# Interface chemistry of an antibody Fv designed against a Roadblock/LAMTOR2 domain-containing protein

Sequence of the target, a Roadblock/LAMTOR2 domain-containing protein: MQETLDALREIPHVISVEFLDKENNNTGLSFQQLSALLNKKSRLTLIGNEGCAVFFENKSSIFLVRTEANVNLGAIDLLIDSLKKRA

Sequence of the starting Fv: VH: QVQLVQSGAEVKKPGASVKVSCKASGYTFTEYPMHWVRQAPGQGLEWMGRIEPEDGYTKYAPRLQDRVTMTRDTSTSTVYMELSSLRSEDTAVYYCARGEYDGLFGAIGLAYWGQGTTVTVSS VL: DVVMTQSPLSLPVTLGQPASISCKSSQSFLHSNGNLYFNWFQQRPGQSPRRLIYKASTRASGVPDRFSGSGSGTDFTLKISRVEAEDVGVYYCMQMFNNLYTFGQGTRLEIK

The two are predicted to dock like this:
Amino acid sequence: MQETLDALREIPHVISVEFLDKENNNTGLSFQQLSALLNKKSRLTLIGNEGCAVFFENKSSIFLVRTEANVNLGAIDLLIDSLKKRA
Amino acid sequence: QVQLVQSGAEVKKPGASVKVSCKASGYTFTEYPMHWVRQAPGQGLEWMGRIEPEDGYTKYAPRLQDRVTMTRDTSTSTVYMELSSLRSEDTAVYYCARGEYDGLFGAIGLAYWGQGTTVTVSS
Amino acid sequence: DVVMTQSPLSLPVTLGQPASISCKSSQSFLHSNGNLYFNWFQQRPGQSPRRLIYKASTRASGVPDRFSGSGSGTDFTLKISRVEAEDVGVYYCMQMFNNLYTFGQGTRLEIK
């Protein structure tokens, strides 16, 4: 787990990898809203002019990857997918 | 009312280390990164690095990465910056500054600043 | 390595007159709007820096509307429409690229 989070942070143009819970959320979306969206999908990727936001769930926790616009999303996806294989 | 309160002035000899603290209040400590910026007398601002308070992950300016260590204590909402192998050129005011996000994307800057800590390195 | 170059380094201005400060980045964003990661700070004598402008053109809370920011790519400008005595201090640009933060060398604004 921690090794993969650190690897995500080392990808060029990744700004942060954040832990989201019901008390620690600076996204403007409630944990319930995020959880409901992710129950239909394993990952939610939002792409904007400012950058990207990738939400993913692992072991009942929700994580947020914040990036600059020119990040390699494929590299992020591969690392996130590696967590699911290890479950 | 976000507040960042730093530890007091330090006087050190060359070769020593200094550890400066920054106590945060008025927000959830783990939601935002903390940065350190220094300013030598009569000089400009130099970014030193940042720490993610939740798990302690750090990113340092390449120029300083061999000498700087940032840590935090989530139980006291406090961030620490330690600079080792001090030289006279390290004489500066050291600031902590909290990062800020604008929505879901990107860090947008250093929104809140501590009062500064003067570190003097002299023989 | 990103270098942020400010001009002028010293800016004497008559009260009530406009002022303009330039900041140029050595690094350009090919497919992104660098404005989102560009900031201006003001440091009054004896004080900590304070944020004036973020996202290149958005004024921070409590900043008077005589301050404005503009620019894109590698070229950014801070303007003060009418300089007041309280505007004395040093102005810094800052840009984030690849999660590294770089300040310009500063522009000292003085009243002549």

The site spanned a helix (Q2 to E10), strands bearing I15, F19, L46, F55 and R66, and loops around H13, N26, E50 and E68. Target residues carry no prefix, whereas H: and L: mark the binder's heavy and light chains, each numbered sequentially. All complexes were modelled, and all binding outcomes were predicted from them rather than measured. Each design was built from, and compared with, the best so far, called the reference.

## CDR-H3 and the surrounding loops

The first design combined H:L104G, L:Y37R and L:M96L, and ranked far worse. H:L104 had rested against T27 and F55, and both light-chain residues against I15 and E68. Lost packing was a plausible cause, but the complex could not be modelled reliably, and no mutation could be singled out.

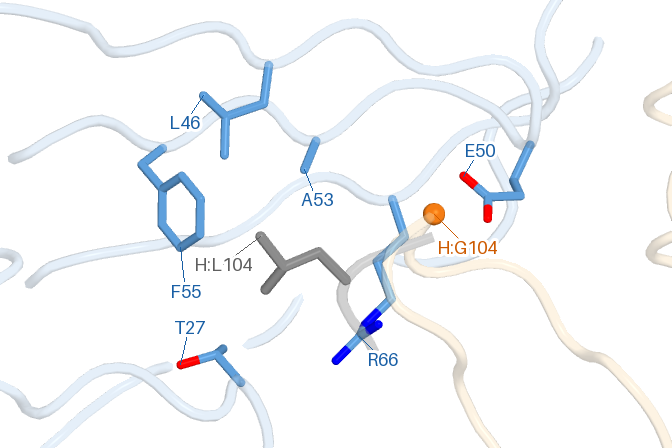
H:L104G laid onto the reference pose, with the old side chain gray, the new one orange and target residues, including T27, F55 and R66, blue. The close-ups each come from a single predicted structure, whose polar contacts are dashed; the discussion ignores those that don't recur across predictions.

H:G106L, in CDR-H3, was predicted to weaken binding greatly. The glycine had only grazed R66, and the variant had no dependable pose. The loop may have needed glycine's small size or backbone freedom.

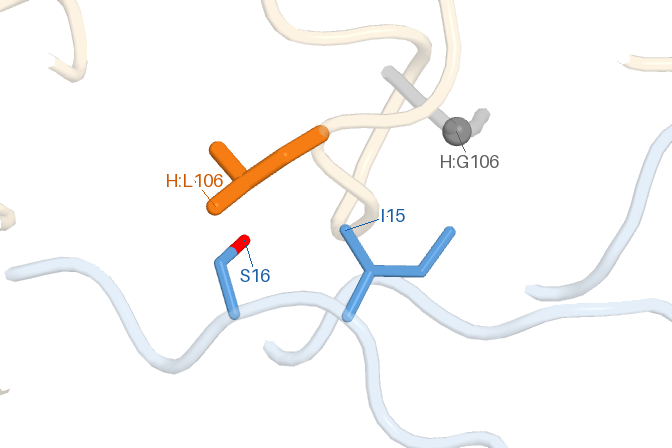
H:G106L laid onto the reference pose, beside I15 and S16.

With H:E31K in CDR-H1, predicted binding was stronger. Glutamate had contacted N24 and hydrogen-bonded to the N25 backbone. Lysine instead formed a salt bridge with D21 and a hydrogen bond to the F19 backbone, while its own backbone still held N26. A positive charge apparently suited this acidic neighbourhood, and the design became the reference.

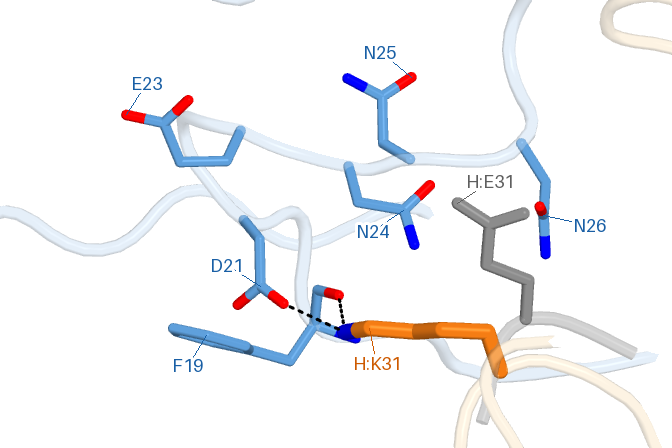
H:E31K with F19, D21, N24, N25 and N26.

Together, H:D55E, H:Y101T and H:G103W ranked far worse. In the reference, H:D55 paired with R9, H:Y101 lay against E18, N26 and R66, and the H:G103 backbone bonded to R66. Tryptophan may have crowded the loop, but without a trustworthy model the cause remained open.

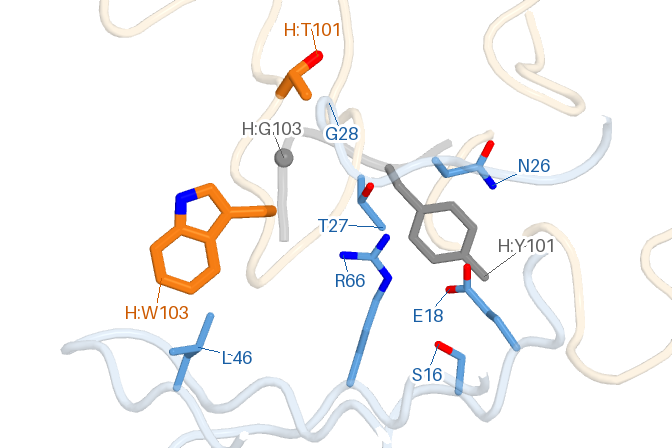
H:G103W and H:Y101T near E18, N26 and R66.

H:F105E was predicted to impair binding severely. The phenylalanine had occupied a largely nonpolar patch formed by L46, G48, G51, C52 and A53. No reliable pose emerged for glutamate, whose charge would be costly to bury there.

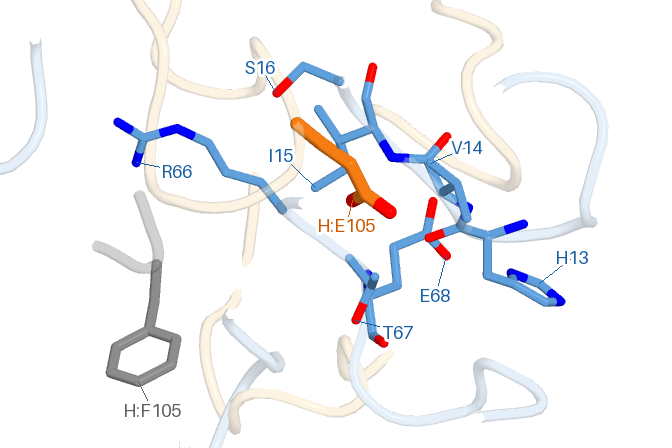
H:F105E laid onto the reference pose, with I15, R66 and E68.

A design carrying H:G103V, L:G34Y and L:N99M ranked far worse. H:G103 had bonded to R66 and L:N99 to V14, I15 and E68, whereas L:G34 had no persistent contact. The variant could not be placed with confidence, and the three effects were inseparable.

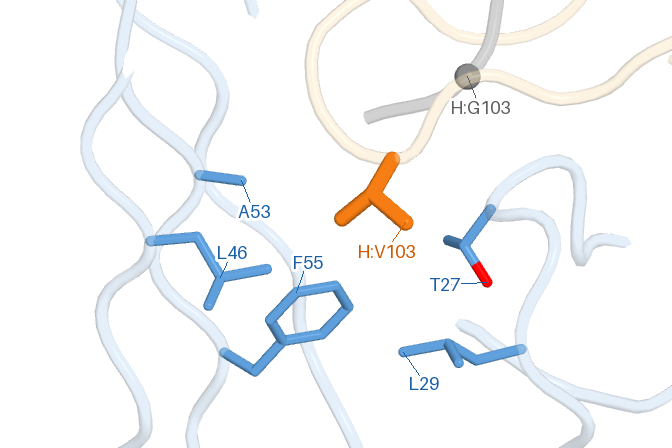
H:G103V near T27, L29 and F55.

Predicted binding was far weaker with H:F105Q. Glutamine, like glutamate, gave no credible pose to replace the ring's packing around L46 and A53. Because glutamine is neutral, loss of the hydrophobic ring explained both results better than charge alone.

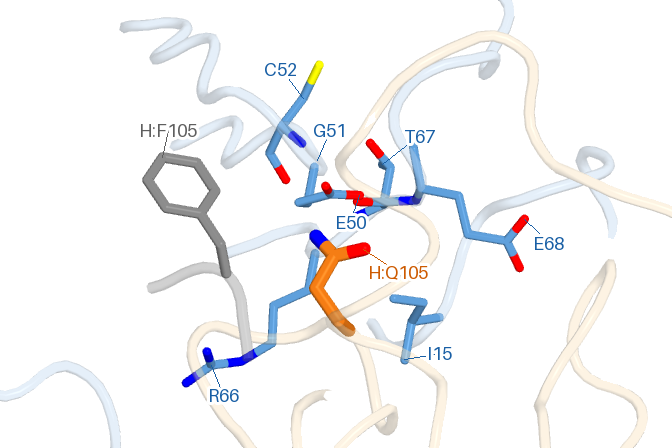
H:F105Q laid onto the reference pose, with G51, C52 and R66.

## The light chain at H13, I15 and E68

L:N98G, in CDR-L3, ranked worse. Asparagine had lain against H13 and hydrogen-bonded to its backbone, whereas glycine made no lasting contact. The bonds from H:R50 and L:N99 to the I15 backbone also disappeared, suggesting a wider loosening that a new salt bridge between H:K59 and E10 did not offset.

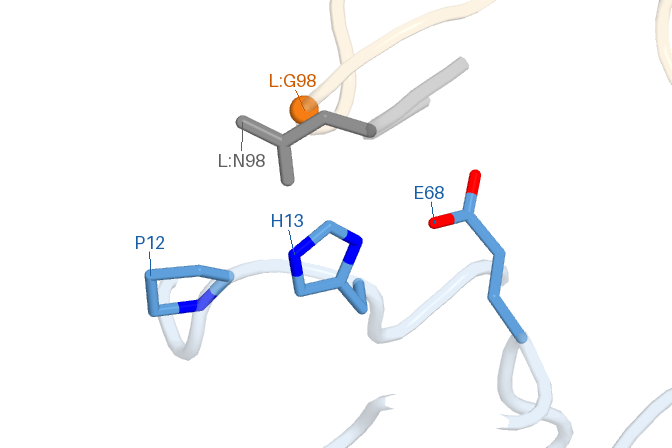
L:N98G beside P12, H13 and E68.

The CDR-L1 mutation L:Y37A was predicted to weaken binding. Tyrosine had covered I15 and E68 and hydrogen-bonded to the E50 backbone. Alanine kept none of these contacts, presumably because it lacked both the reach and the hydroxyl.

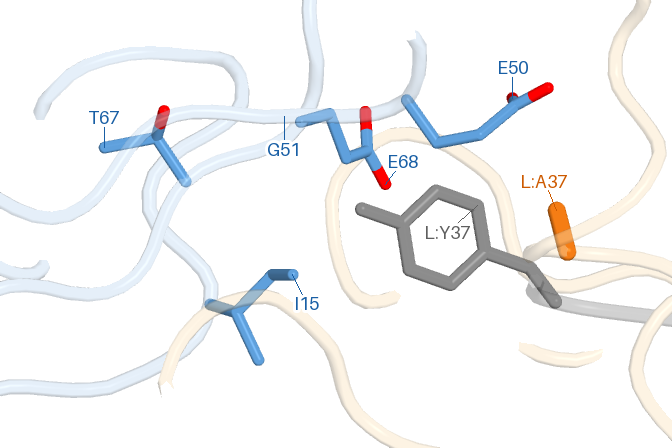
L:Y37A with I15, E50 and E68.

## CDR-H2 at the helix and F19

H:Y57W left predicted binding about the same and was not retained. Tyrosine had contacted D6, R9 and E10, with a hydrogen bond to the last. Tryptophan kept only R9, while H:E54 gained packing against F19. Either the lost contacts mattered little or the new packing compensated.

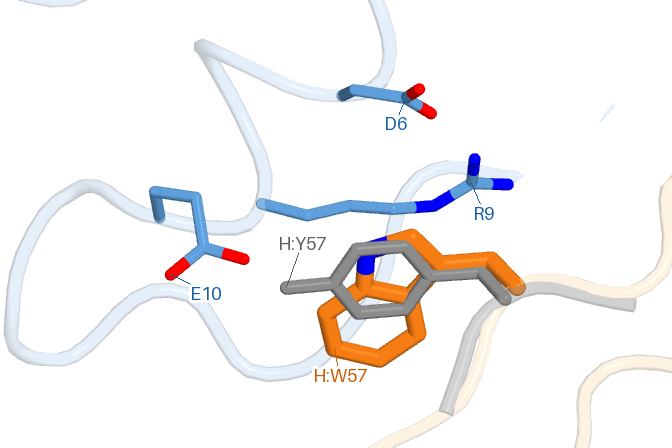
H:Y57W beside D6, R9 and E10.

The H:E54Q design was predicted to bind better. Glutamate had only brushed F19, but glutamine settled against it and hydrogen-bonded to its backbone, as H:K31 lost its own bond there. An amide can donate a hydrogen bond where a carboxylate cannot, which probably explained the gain. This design, carrying H:E31K and H:E54Q, became the reference.

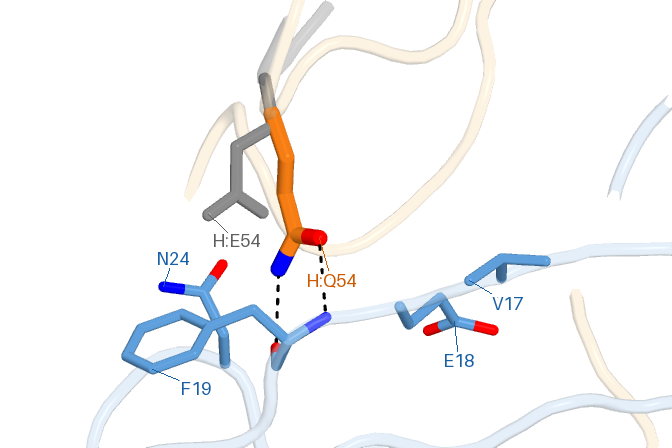
H:E54Q with E18, F19 and N24.

H:D55Y ranked worse. Aspartate had formed a salt bridge with R9 and a hydrogen bond to Q2, despite lying near the like-charged D6. Tyrosine spread across Q2, L5, R9 and F19, and H:E52 paired with R9 instead. The broader packing seemed a poor exchange for the original polar bonds.

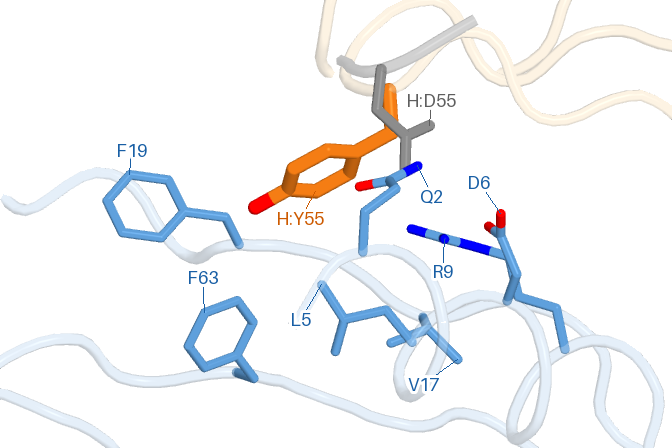
H:D55Y among Q2, L5, D6, R9 and F19.

## The heavy chain around N26

Combining H:Y32D, H:Q54E and L:L30S made predicted binding far weaker. Aspartate retained little of the tyrosine's packing against N26, the return to glutamate removed the F19 contacts, and the serine merely grazed N70. Reversing H:E54Q probably contributed, although its share was unknown.

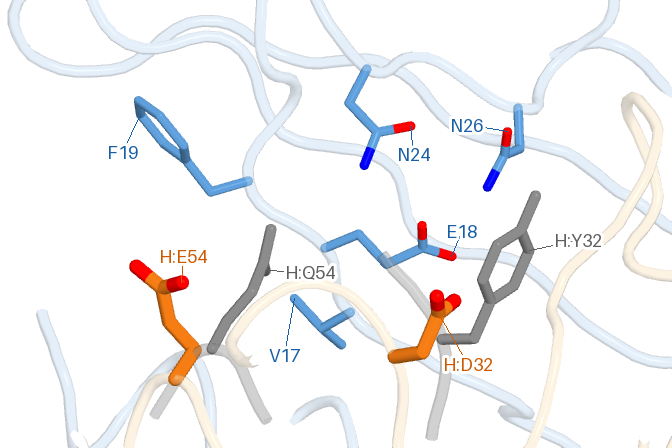
H:Q54E and H:Y32D near F19, N24 and N26.

On its own, H:Y32I was predicted to impair binding. Like aspartate, isoleucine scarcely reached N26, and again the hydrogen bonds from H:T30 to N24 and from the H:K31 backbone to N26 were lost. The aromatic ring may therefore have helped seat CDR-H1.

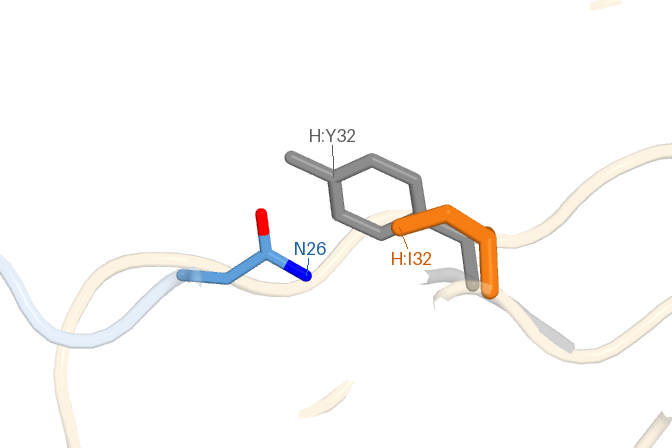
H:Y32I beside N26.

The H:Y101M design ranked worse. Tyrosine had lain against S16, E18 and R66; methionine contacted I15, S16 and R66 and bonded to N26 through its backbone. Meanwhile H:K31 lost its bond to N26 and H:Y32 its packing there, so the cost may have fallen on neighbouring CDR-H1.

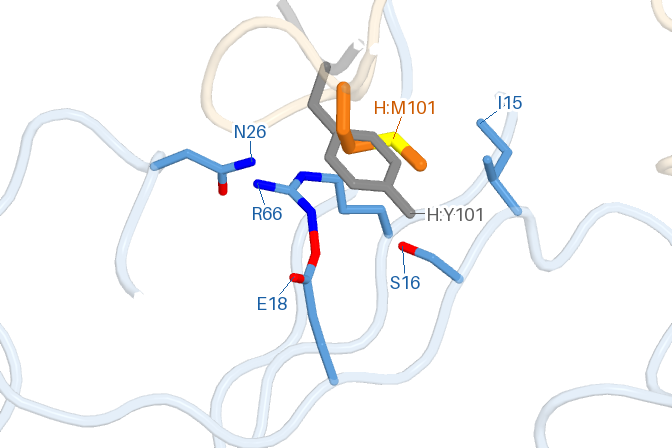
H:Y101M with I15, S16, E18, N26 and R66.

## The light-chain loops and their heavy-chain neighbours

H:L110F, L:F29R and L:L36A were together predicted to improve binding, and the design became the reference. Neither of the first two positions contacted the target steadily, before or after, and alanine touched E50 as leucine had. H:Y101 lost its packing against E18. These contacts did not explain the gain, and no single mutation could be credited.

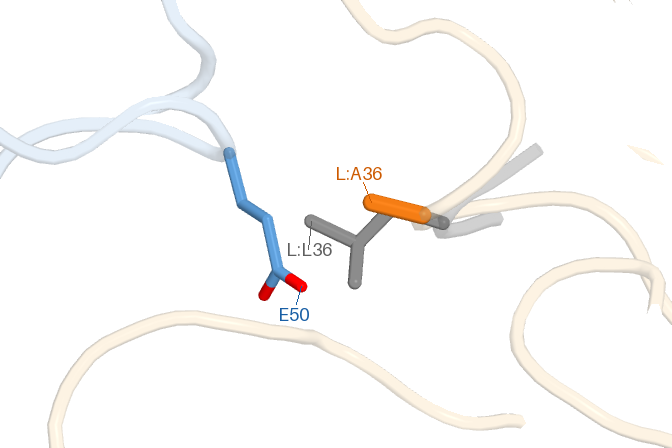
L:L36A beside E50.

L:N99V ranked about the same and was not carried forward. Valine only skimmed V14, I15 and E68, giving up the hydrogen bonds to I15 and E68. New contacts from H:E52, including a salt bridge with R9, may have balanced the loss.

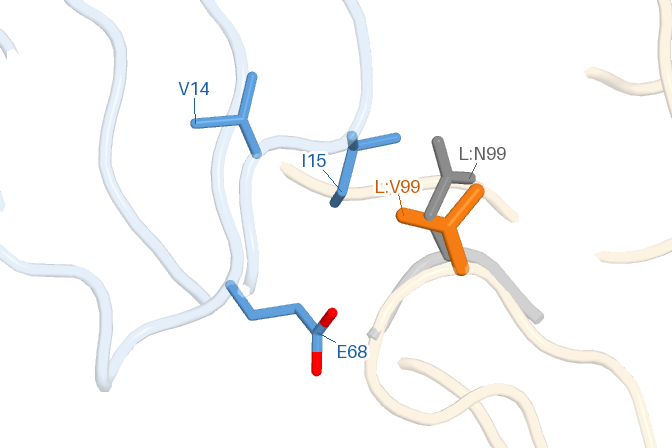
L:N99V with V14, I15 and E68.

A design with H:Y57L, H:Y101F and L:N98S was predicted to bind far worse. Leucine kept R9 but lost D6 and E10, while phenylalanine kept R66 but lost S16 and N26. Serine still hydrogen-bonded to H13 but no longer packed against it or P12. Losses across three loops probably outweighed new bonds from CDR-L1 to E50 and E68, though their individual effects were unresolved.

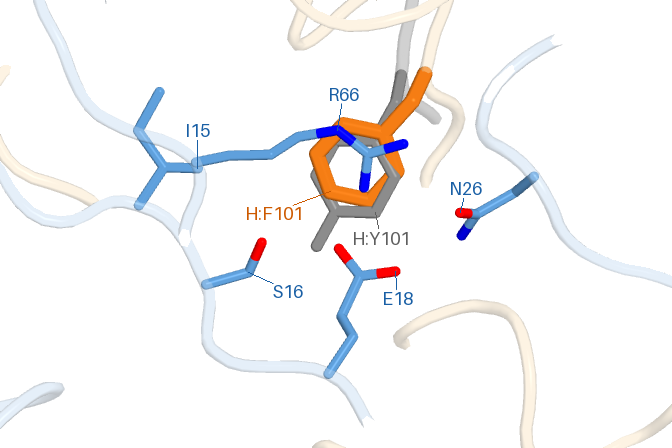
H:Y101F near S16, N26 and R66.

## The interface as a whole

The best design carried H:E31K, H:E54Q, H:L110F, L:F29R and L:L36A. It ranked far better than the starting Fv, and its interface was modelled with confidence.

Its sequence: VH: QVQLVQSGAEVKKPGASVKVSCKASGYTFTKYPMHWVRQAPGQGLEWMGRIEPQDGYTKYAPRLQDRVTMTRDTSTSTVYMELSSLRSEDTAVYYCARGEYDGLFGAIGFAYWGQGTTVTVSS VL: DVVMTQSPLSLPVTLGQPASISCKSSQSRLHSNGNAYFNWFQQRPGQSPRRLIYKASTRASGVPDRFSGSGSGTDFTLKISRVEAEDVGVYYCMQMFNNLYTFGQGTRLEIK

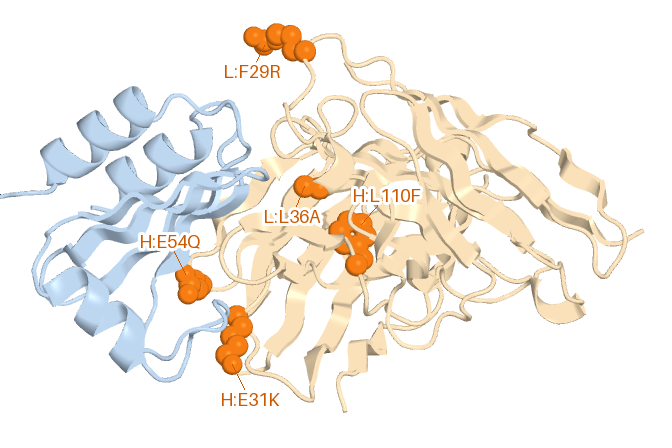
The final complex, with the target pale blue, the binder pale orange and side chains that differ from the start as orange spheres.

The predictions favored a hydrophobic CDR-H3 tip, with phenylalanine at H:105 on the patch around L46 and A53, and glycine at H:106. H:G103 and H:L104 held R66 through their backbones, but were changed only in combinations. Around this core, tyrosine was preferred at H:32 against N26, at H:101 against R66 and at L:37 against I15 and E68.

At the polar edges, the models favored lysine over glutamate at H:31, a neutral hydrogen-bond donor at H:54 for the F19 backbone, aspartate at H:55 for R9, and asparagine at L:98 for H13. Tryptophan at H:57 and valine at L:99 were tolerated without benefit. The predictions argued against polar replacements for H:F105, bulk at H:106, removing the tyrosine rings around the core, and trading a well-placed salt bridge for broader packing.